Engineer: A glutamate in a loop of the target, the CheX protein from Rhodobacterales, meets both chains of this antibody Fv.
The target sequence is MMTITYKLPGHLDSAVAAPLASELTDRCGQPICIDAGEVTFVGTLPLQILVAARKQWAEDEQSFQIAPLSQAFVASVEGLGVSLQDINATDTGLAAGEGRA
The starting design is VH: EVQLQESGPSLVKPSQTLSLTCSVTGDSVTGKPLSWIRKFPGNKLEYMGYISRSGKTTYHPSLKSRISITRDTSKNQYYLQLNSVTTEDTATYYCARNMLAYWGQGTSVTVSS VL: DIVLTQSPATLSVTPGDSVSLSCRASQSIISALHWYQQKSHESPRLLIKYASQLESGIPSRFSGSGSGTDFTLSINSVETEDFGMYFCQQSFSLLKTFGGGTKLEIK

A model of the two together, with the target as the first chain:
């Protein structure tokens, strides 16, 4: 049994929101790891979709993780008032506590 | 408050079928996913399997030939059957949900002649 | 199959001591590692989810750290109510697995 990996596009604005929602819906039913390592920007609607996906995976009893993270991803998410913990986004660096809320 | 409660026999003879029920109360939404876990003597935990919202099941490979997880969504009840039990199936059986954050209190089952 | 190895098997301490419990995964699970406490005659109690996220209602003396394959549960200033079994559990794969447990006992 393998975790599905999904790589986010670099620029997540309102134009990619519907494709993003569709890609996540197609991958429901199993654990997922979302790669945000090359993200340059996250807009409000794509972020809302990630928040909703995290909740859906929890209801389905499946893990939802976002790793690795770019600095731009972190800045966008926090700048919009969402904590990294709310979407299970984790910095996988060497230092203890990285990616924690 | 959502509560999970396991019920069933406390003693089962070898070669028989173990049948357990998990009753969910305090939640008007039915058909949510649910997992079964057991704890052996010696404090080892085994994830037995799970039933999804759609009714699809996933089982531990070692149990796949003997286990069945089903449900009755009208009663908000979930069922575990384990066929052809041996003394090695002696354990405390739990149902759990919400990424194993909520557990029933467990029911102890002894398999003995 | 993802194997979780917990160490030590038993940890004997005096109340007030600070302790660390180890869980090592046989492959990277990123942060999909959860910690449970189980006292005698009780159901498991979720303490930490996703390596480091403290569950609501759990005392702040509990904390978790690690990612990838190496994870640690820390208890700062152990209290008498903390003695019991501790298990790690991974949700990285569809088939969840548990570690073998660490018994925390009074010295």
């Amino acid at each position: 049994m393998m975790t599905i990996t999904y790589k986010l596009p670099g620029h997540l604005d309102s134009a990619v929101a519907a494709p993003l929602a569709s890609e996540l819906t197609d991958r429901c039913g199993q654990p997922i790891c979302i790669d945000a390592g090359e993200v340059t920007f996250v807009g409000t609607l794509p972020l809302q979709i990630l928040v909703a996906a995290r909740k859906q995976w929890a209801e389905d009893e499946q893990s939802f993780q976002i790793a690795p993270l770019s600095q731009a991803f972190v800045a966008s998410v926090e700048g919009l008032g969402v904590s990294l913990q709310d979407i299970n986004a984790t910095d996988t660096g060497l230092a203890a506590g990285e990616g924690r809320a | 408050e959502v509560q999970l409660q396991e019920s069933g026999p406390s003693l089962v003879k070898p070669s028989q079928t173990l049948s357990l029920t998990c009753s969910v109360t305090g939640d008007s939404v039915t058909g949510k996913p649910l997992s079964w876990i057991r704890k052996f003597p010696g404090n080892k935990l085994e994830y037995m399997g799970y039933i999804s919202r759609s009714g699809k099941t996933t089982y531990h490979p070692s149990l796949k030939s003997r286990i069945s997880i089903t449900r009755d969504t009208s009663k908000n009840q979930y069922y575990l059957q384990l066929n052809s039990v041996t003394t090695e199936d002696t354990a405390t059986y739990y149902c759990a949900r919400n990424m194993l954050a909520y557990w029933g209190q467990g029911t102890s089952v002894t398999v003995s002649s | 199959d993802i194997v979780l190895t917990q160490s030590p098997a038993t940890l004997s301490v005096t109340p007030g001591d600070s302790v660390s419990l180890s869980c090592r995964a046989s492959q990277s699970i990123i942060s999909a590692l959860h910690w449970y406490q189980q006292k005698s005659h009780e159901s498991p109690r979720l303490l930490i989810k996703y390596a480091s996220q403290l569950e609501s209602g759990i005392p702040s003396r509990f904390s978790g750290s690690g990612s990838g394959t190496d994870f640690t549960l820390s208890i700062n200033s152990v209290e008498t109510e903390d003695f019991g079994m501790y298990f790690c559990q991974q949700s990285f794969s569809l088939l969840k697995t548990f570690g073998g447990g660490t018994k925390l006992e009074i010295k």
How do they fit together?

Analyst: All structures and outcomes here come from modelling, and none from experiment. Numbering runs sequentially along each chain. That glutamate, target E61, hydrogen-bonds through its backbone to VL K96, and also to the backbone of VH N98 and M99. Nearby, VH R53 forms salt bridges with target E59 and D60. The backbone of CDR-L1 holds Q65 on a target strand, while CDR-L3 reaches the target's N-terminus.

Engineer: Would you keep VL Y50F + VL L95F or drop it?

Analyst: Either way; predicted binding hardly shifts, so the start remains the incumbent. Without its hydroxyl, VL F50 in CDR-L2 still lies against target S63, Q65 and N88 but loses the hydrogen bond to the F64 backbone. VL F95 gains contact with target M2, and VL K96 loses its bond. The gain may offset the losses.

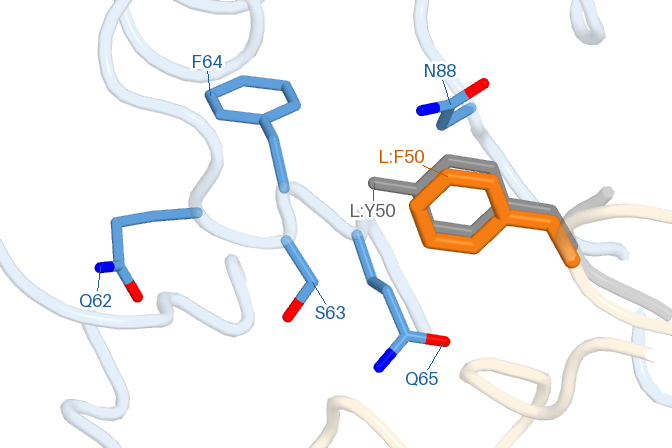
VL Y50F near target S63, F64, Q65 and N88, with the old side chain gray, the new one orange and the target blue. Each close-up shows one of several predicted models, with close polar atoms joined by dashes; the text follows the consensus of the predictions, so the two can differ.

Engineer: VH G31S + VH K32R: good idea or bad idea?

Analyst: Neither, really. Modelled binding holds about steady, and the incumbent stays. Neither CDR-H1 position has a lasting contact beforehand, and afterwards VH R32 only grazes target E59 and E61. Opposite charges that scarcely meet probably add little.

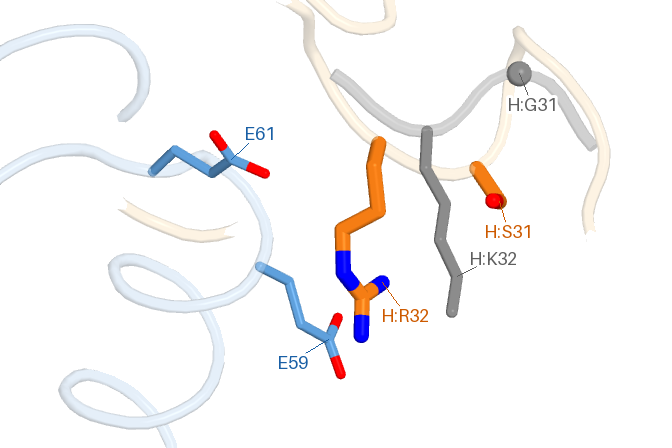
VH G31S + VH K32R near target E59 and E61.

Engineer: If VH P33R + VL I29S were adopted, would it be worth keeping?

Analyst: No, predicted binding declines sharply. In the incumbent, VH P33 rests against target D60 and E61, and the VL I29 backbone bonds to target Q65. The variant has no reliable placement, so its contacts are unknown. Arginine may be too long for that spot despite its complementary charge, or serine may leave CDR-L1 poorly supported.

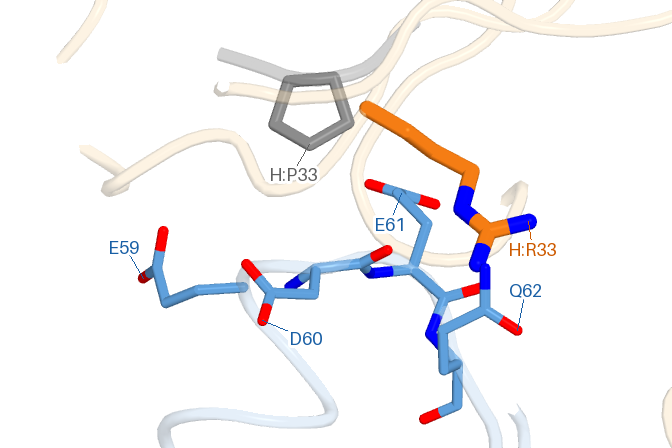
VH P33R laid onto the earlier design's pose, near target E59, D60, E61 and Q62.

Engineer: Keep or drop VL S31V + VL L94F?

Analyst: Drop it; binding is predicted to suffer badly. VL S31 offers its backbone to target Q65, and VL L94 sits against target M1 and P31. With the edits, the complex cannot be modelled with confidence. A branched valine could distort CDR-L1, or phenylalanine could crowd the target's N-terminus, but the pair can't be separated.

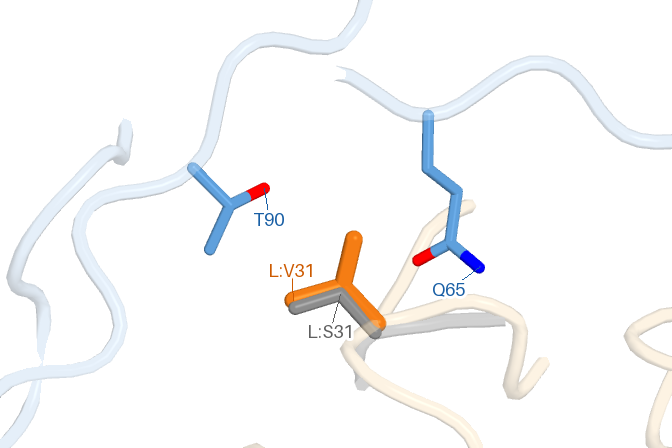
VL S31V laid onto the earlier design's pose, near target Q65 and T90.

Engineer: Is VL I30G + VL S31N a good idea?

Analyst: Bad idea; expected binding drops. VL N31 keeps the backbone bond to target Q65 and adds a bond to N88. But glycine gives up the packing of VL I30 on target C33 and Q65, and the backbones of VL I29 and A32 both release Q65. The isoleucine may help hold this loop in shape.

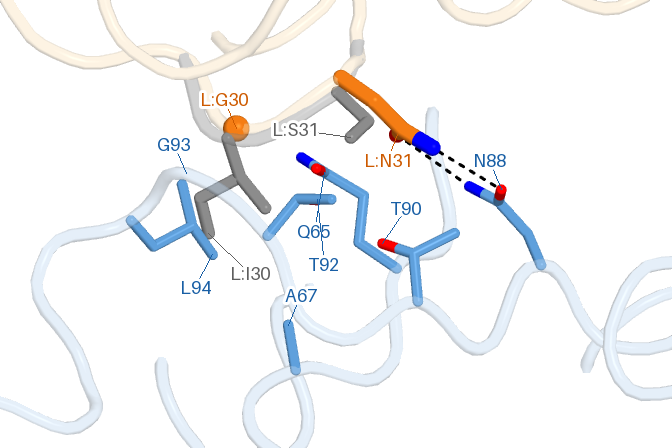
VL I30G + VL S31N near target Q65, A67, N88 and T90.

Engineer: Would VH Y50R + VL S93L be worth adopting?

Analyst: No, modelled binding declines. VH Y50, in CDR-H2, packs against target E61 and hydrogen-bonds to Q62. Arginine trades both for a bond to the D60 backbone, forming no salt bridge. VL 93 only skims the target with either side chain. The arginine's charge seems to go unused.

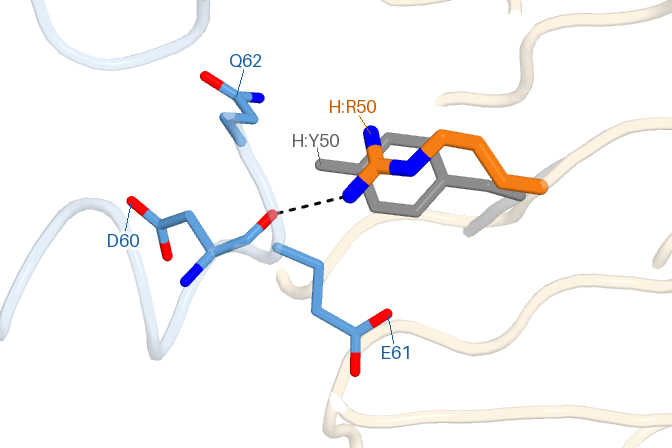
VH Y50R near target D60, E61 and Q62.

Engineer: Would you keep VH Y50T + VH N98S?

Analyst: Either way; predicted binding is about level, so the incumbent stands. Threonine loses the tyrosine's contacts with target E61 and Q62, which suggests they are dispensable. In CDR-H3, VH S98 bonds to target E61 just as asparagine does, since that bond uses the binder's backbone.

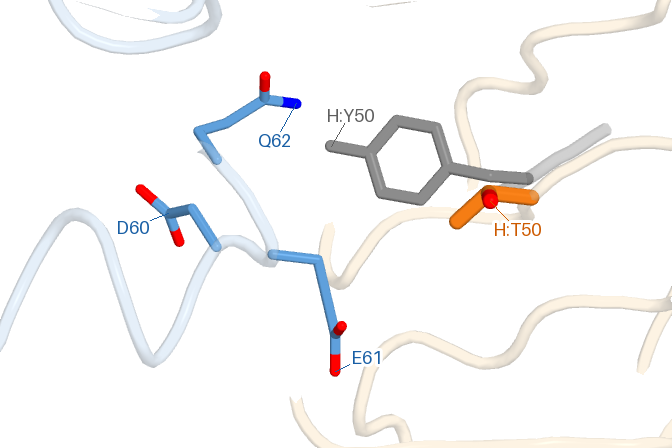
VH Y50T near target D60, E61 and Q62.

Engineer: VH N98G + VL S31A: good or bad for binding?

Analyst: Good; predicted affinity rises, and this becomes the incumbent. Both positions keep their backbone bonds, VH G98 to target E61 and VL A31 to target Q65. The alanine's methyl now touches target T90, and VL I30 picks up target A67. That added packing may explain it, though the glycine could contribute too.

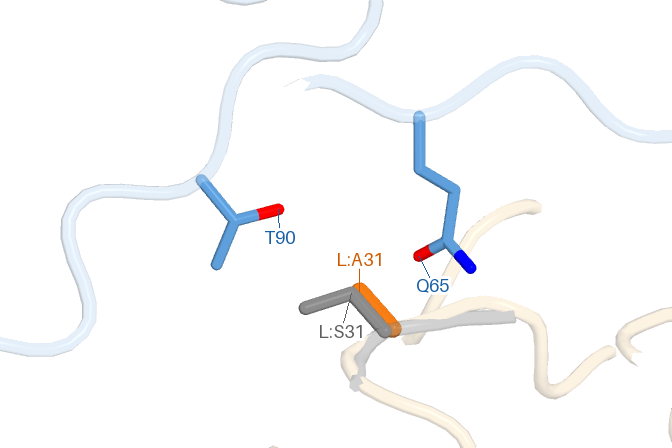
VL S31A near target Q65 and T90.

Engineer: If we adopted VL A31Y + VL L94V, would it be worth keeping?

Analyst: Yes, computed binding improves, making it the new incumbent. VL Y31 retains the backbone bond and spreads across target Q65, N88, T90 and T92, hydrogen-bonding to the backbone of I66, N88 and T90. A ring with a polar tip seems suited to this polar surface. VL V94 keeps the leucine's contact with target P31, packs against M1 and pairs with it backbone to backbone. Target M2 and T92 gain further VL neighbours, although VL I29 loses its bond. Either edit could be responsible.

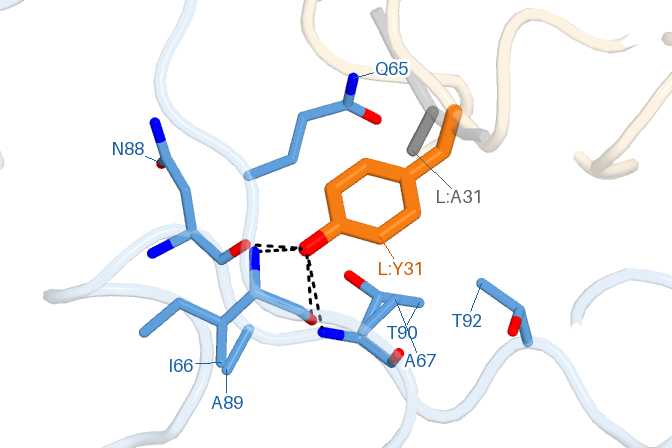
VL A31Y near target Q65, I66, N88, T90 and T92.

Engineer: Keep or drop VH L100N + VL Y31W?

Analyst: Drop it; predicted binding suffers heavily. Tryptophan still covers target Q65 and T90 and bonds to N88, but it lacks the tyrosine's bonds to the target backbone, a plausible cost of having no hydroxyl. VH L100 only brushes target E61, so any harm from asparagine there is probably indirect.

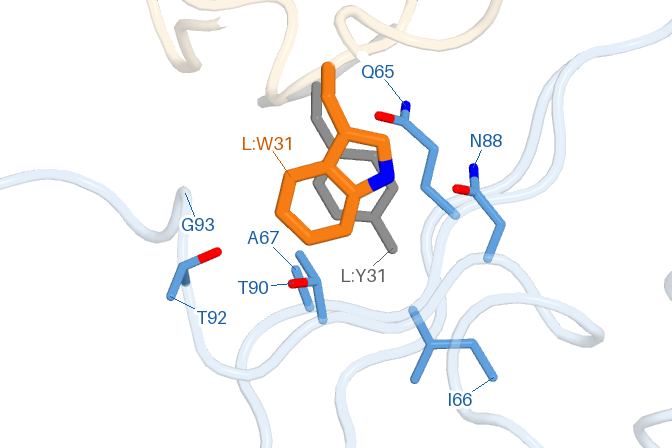
VL Y31W near target Q65, I66, A67, N88 and T90.

Engineer: Good idea or bad, VH Y50Q + VL Y31N?

Analyst: Bad; modelled binding falls. VH Q50 preserves the hydrogen bond to target Q62. VL N31 bonds to target N88 and T90 but no longer reaches I66 or T92, and packs only against T90. A small polar group apparently cannot replace the ring's coverage, though the glutamine may share the blame.

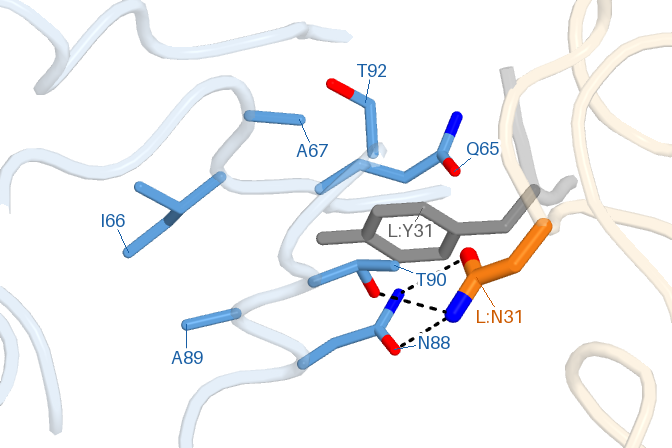
VL Y31N near target Q65, I66, N88, T90 and T92.

Engineer: Would VH Y50N + VL K96Y be worth keeping?

Analyst: Yes, binding is predicted to improve, and it takes over as incumbent. VH N50 gives up the bond to target Q62, while VL Y96, like the lysine, just grazes target E61. VL S91 now bonds to target S63 through its side chain instead of its backbone, and VL Y50 leaves S63. These contacts don't explain the gain.

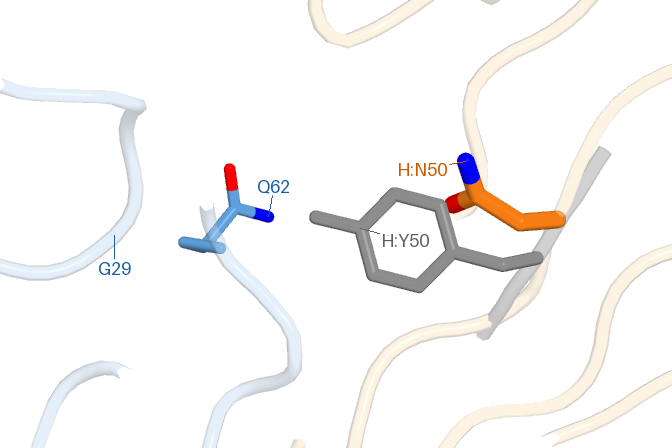
VH Y50N near target G29 and Q62.

Engineer: Keep or drop VL Y31K + VL Y50N?

Analyst: Drop it; expected binding is far weaker. In the incumbent, these tyrosines bond to the target strand's backbone, VL Y31 at I66 and VL Y50 at F64. No trustworthy pose emerges without them. Removing both rings may strip away too much packing.

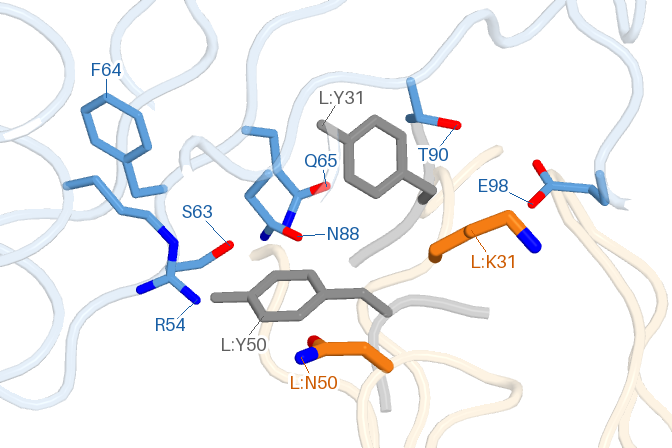
VL Y31K + VL Y50N near target F64, Q65, N88 and T90.

Engineer: Is VL A32E + VL Y50L good or bad for binding?

Analyst: Bad; predicted affinity plunges. The VL A32 backbone normally bonds to target Q65, and VL Y50 engages target F64 and N88. The variant's placement is too uncertain to read. Glutamate may force bulk and charge into a tight spot, and leucine offers neither ring nor hydroxyl.

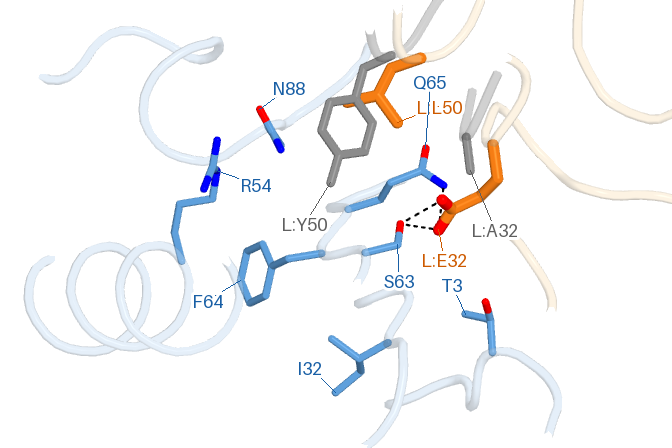
VL A32E + VL Y50L near target S63, F64, Q65 and N88.

Engineer: If VH M99D + VL Y31W were adopted, would you keep it?

Analyst: No, computed binding declines steeply. VH M99 lies along target E61, Q62 and S63, so aspartate would put a short, negative side chain beside a glutamate. Tryptophan again displaces the tyrosine that bonds to the target backbone. With no dependable pose, both explanations remain inferences.

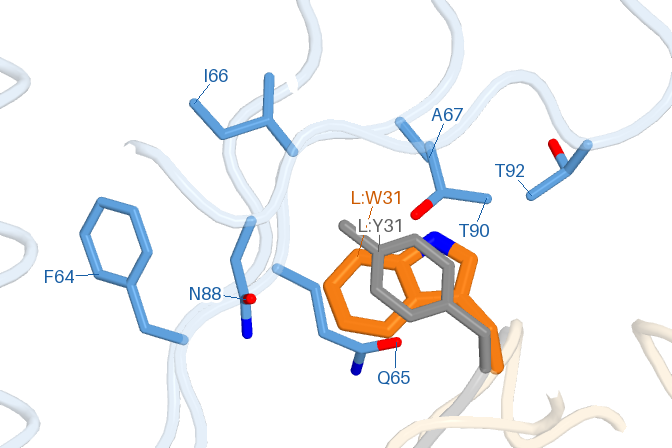
VL Y31W laid onto the earlier design's pose, near target Q65, I66, N88 and T90.

Engineer: Which design comes out best overall?

Analyst: The incumbent, which carries VH Y50N + VH N98G + VL S31Y + VL L94V + VL K96Y. It is predicted to bind far better than the start, with a confidently modelled interface.
Its sequence is VH: EVQLQESGPSLVKPSQTLSLTCSVTGDSVTGKPLSWIRKFPGNKLEYMGNISRSGKTTYHPSLKSRISITRDTSKNQYYLQLNSVTTEDTATYYCARGMLAYWGQGTSVTVSS VL: DIVLTQSPATLSVTPGDSVSLSCRASQSIIYALHWYQQKSHESPRLLIKYASQLESGIPSRFSGSGSGTDFTLSINSVETEDFGMYFCQQSFSVLYTFGGGTKLEIK

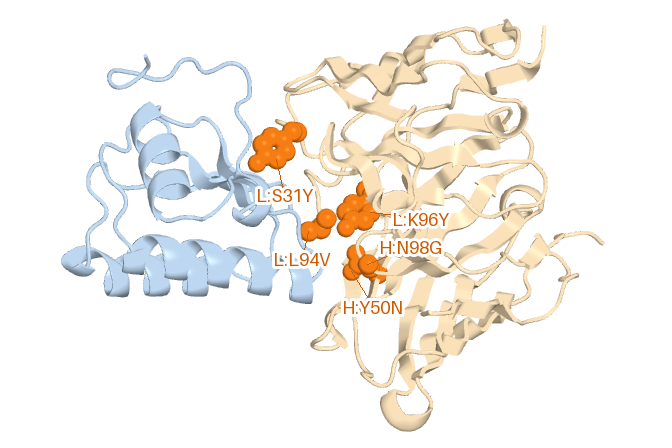
The whole final complex, with the target pale blue, the binder pale orange and side chains that differ from the start as orange spheres.

Engineer: What does this target want from a binder?

Analyst: The predictions favor engaging the backbone of its strand and neighbouring loops. Around target Q65, that means tyrosine at VL 31 for packing and hydrogen bonds, isoleucine at VL 30, alanine at VL 32 and an aromatic ring at VL 50. At target E61, they favor backbone bonds from VH 98, where glycine suffices, and VH 99, with methionine there and proline at VH 33 supplying packing. At the target's N-terminus, they favor VL F92 and a compact hydrophobic residue such as valine at VL 94. VH 50 needs no direct contact.

The designs to avoid shrink VL I30, swap VL Y31 for tryptophan, asparagine or lysine, or put acids at VL 32 or VH 99. Added arginines near the target's acidic stretch bring no predicted gain. Because every design pairs edits, each single-position preference remains an inference.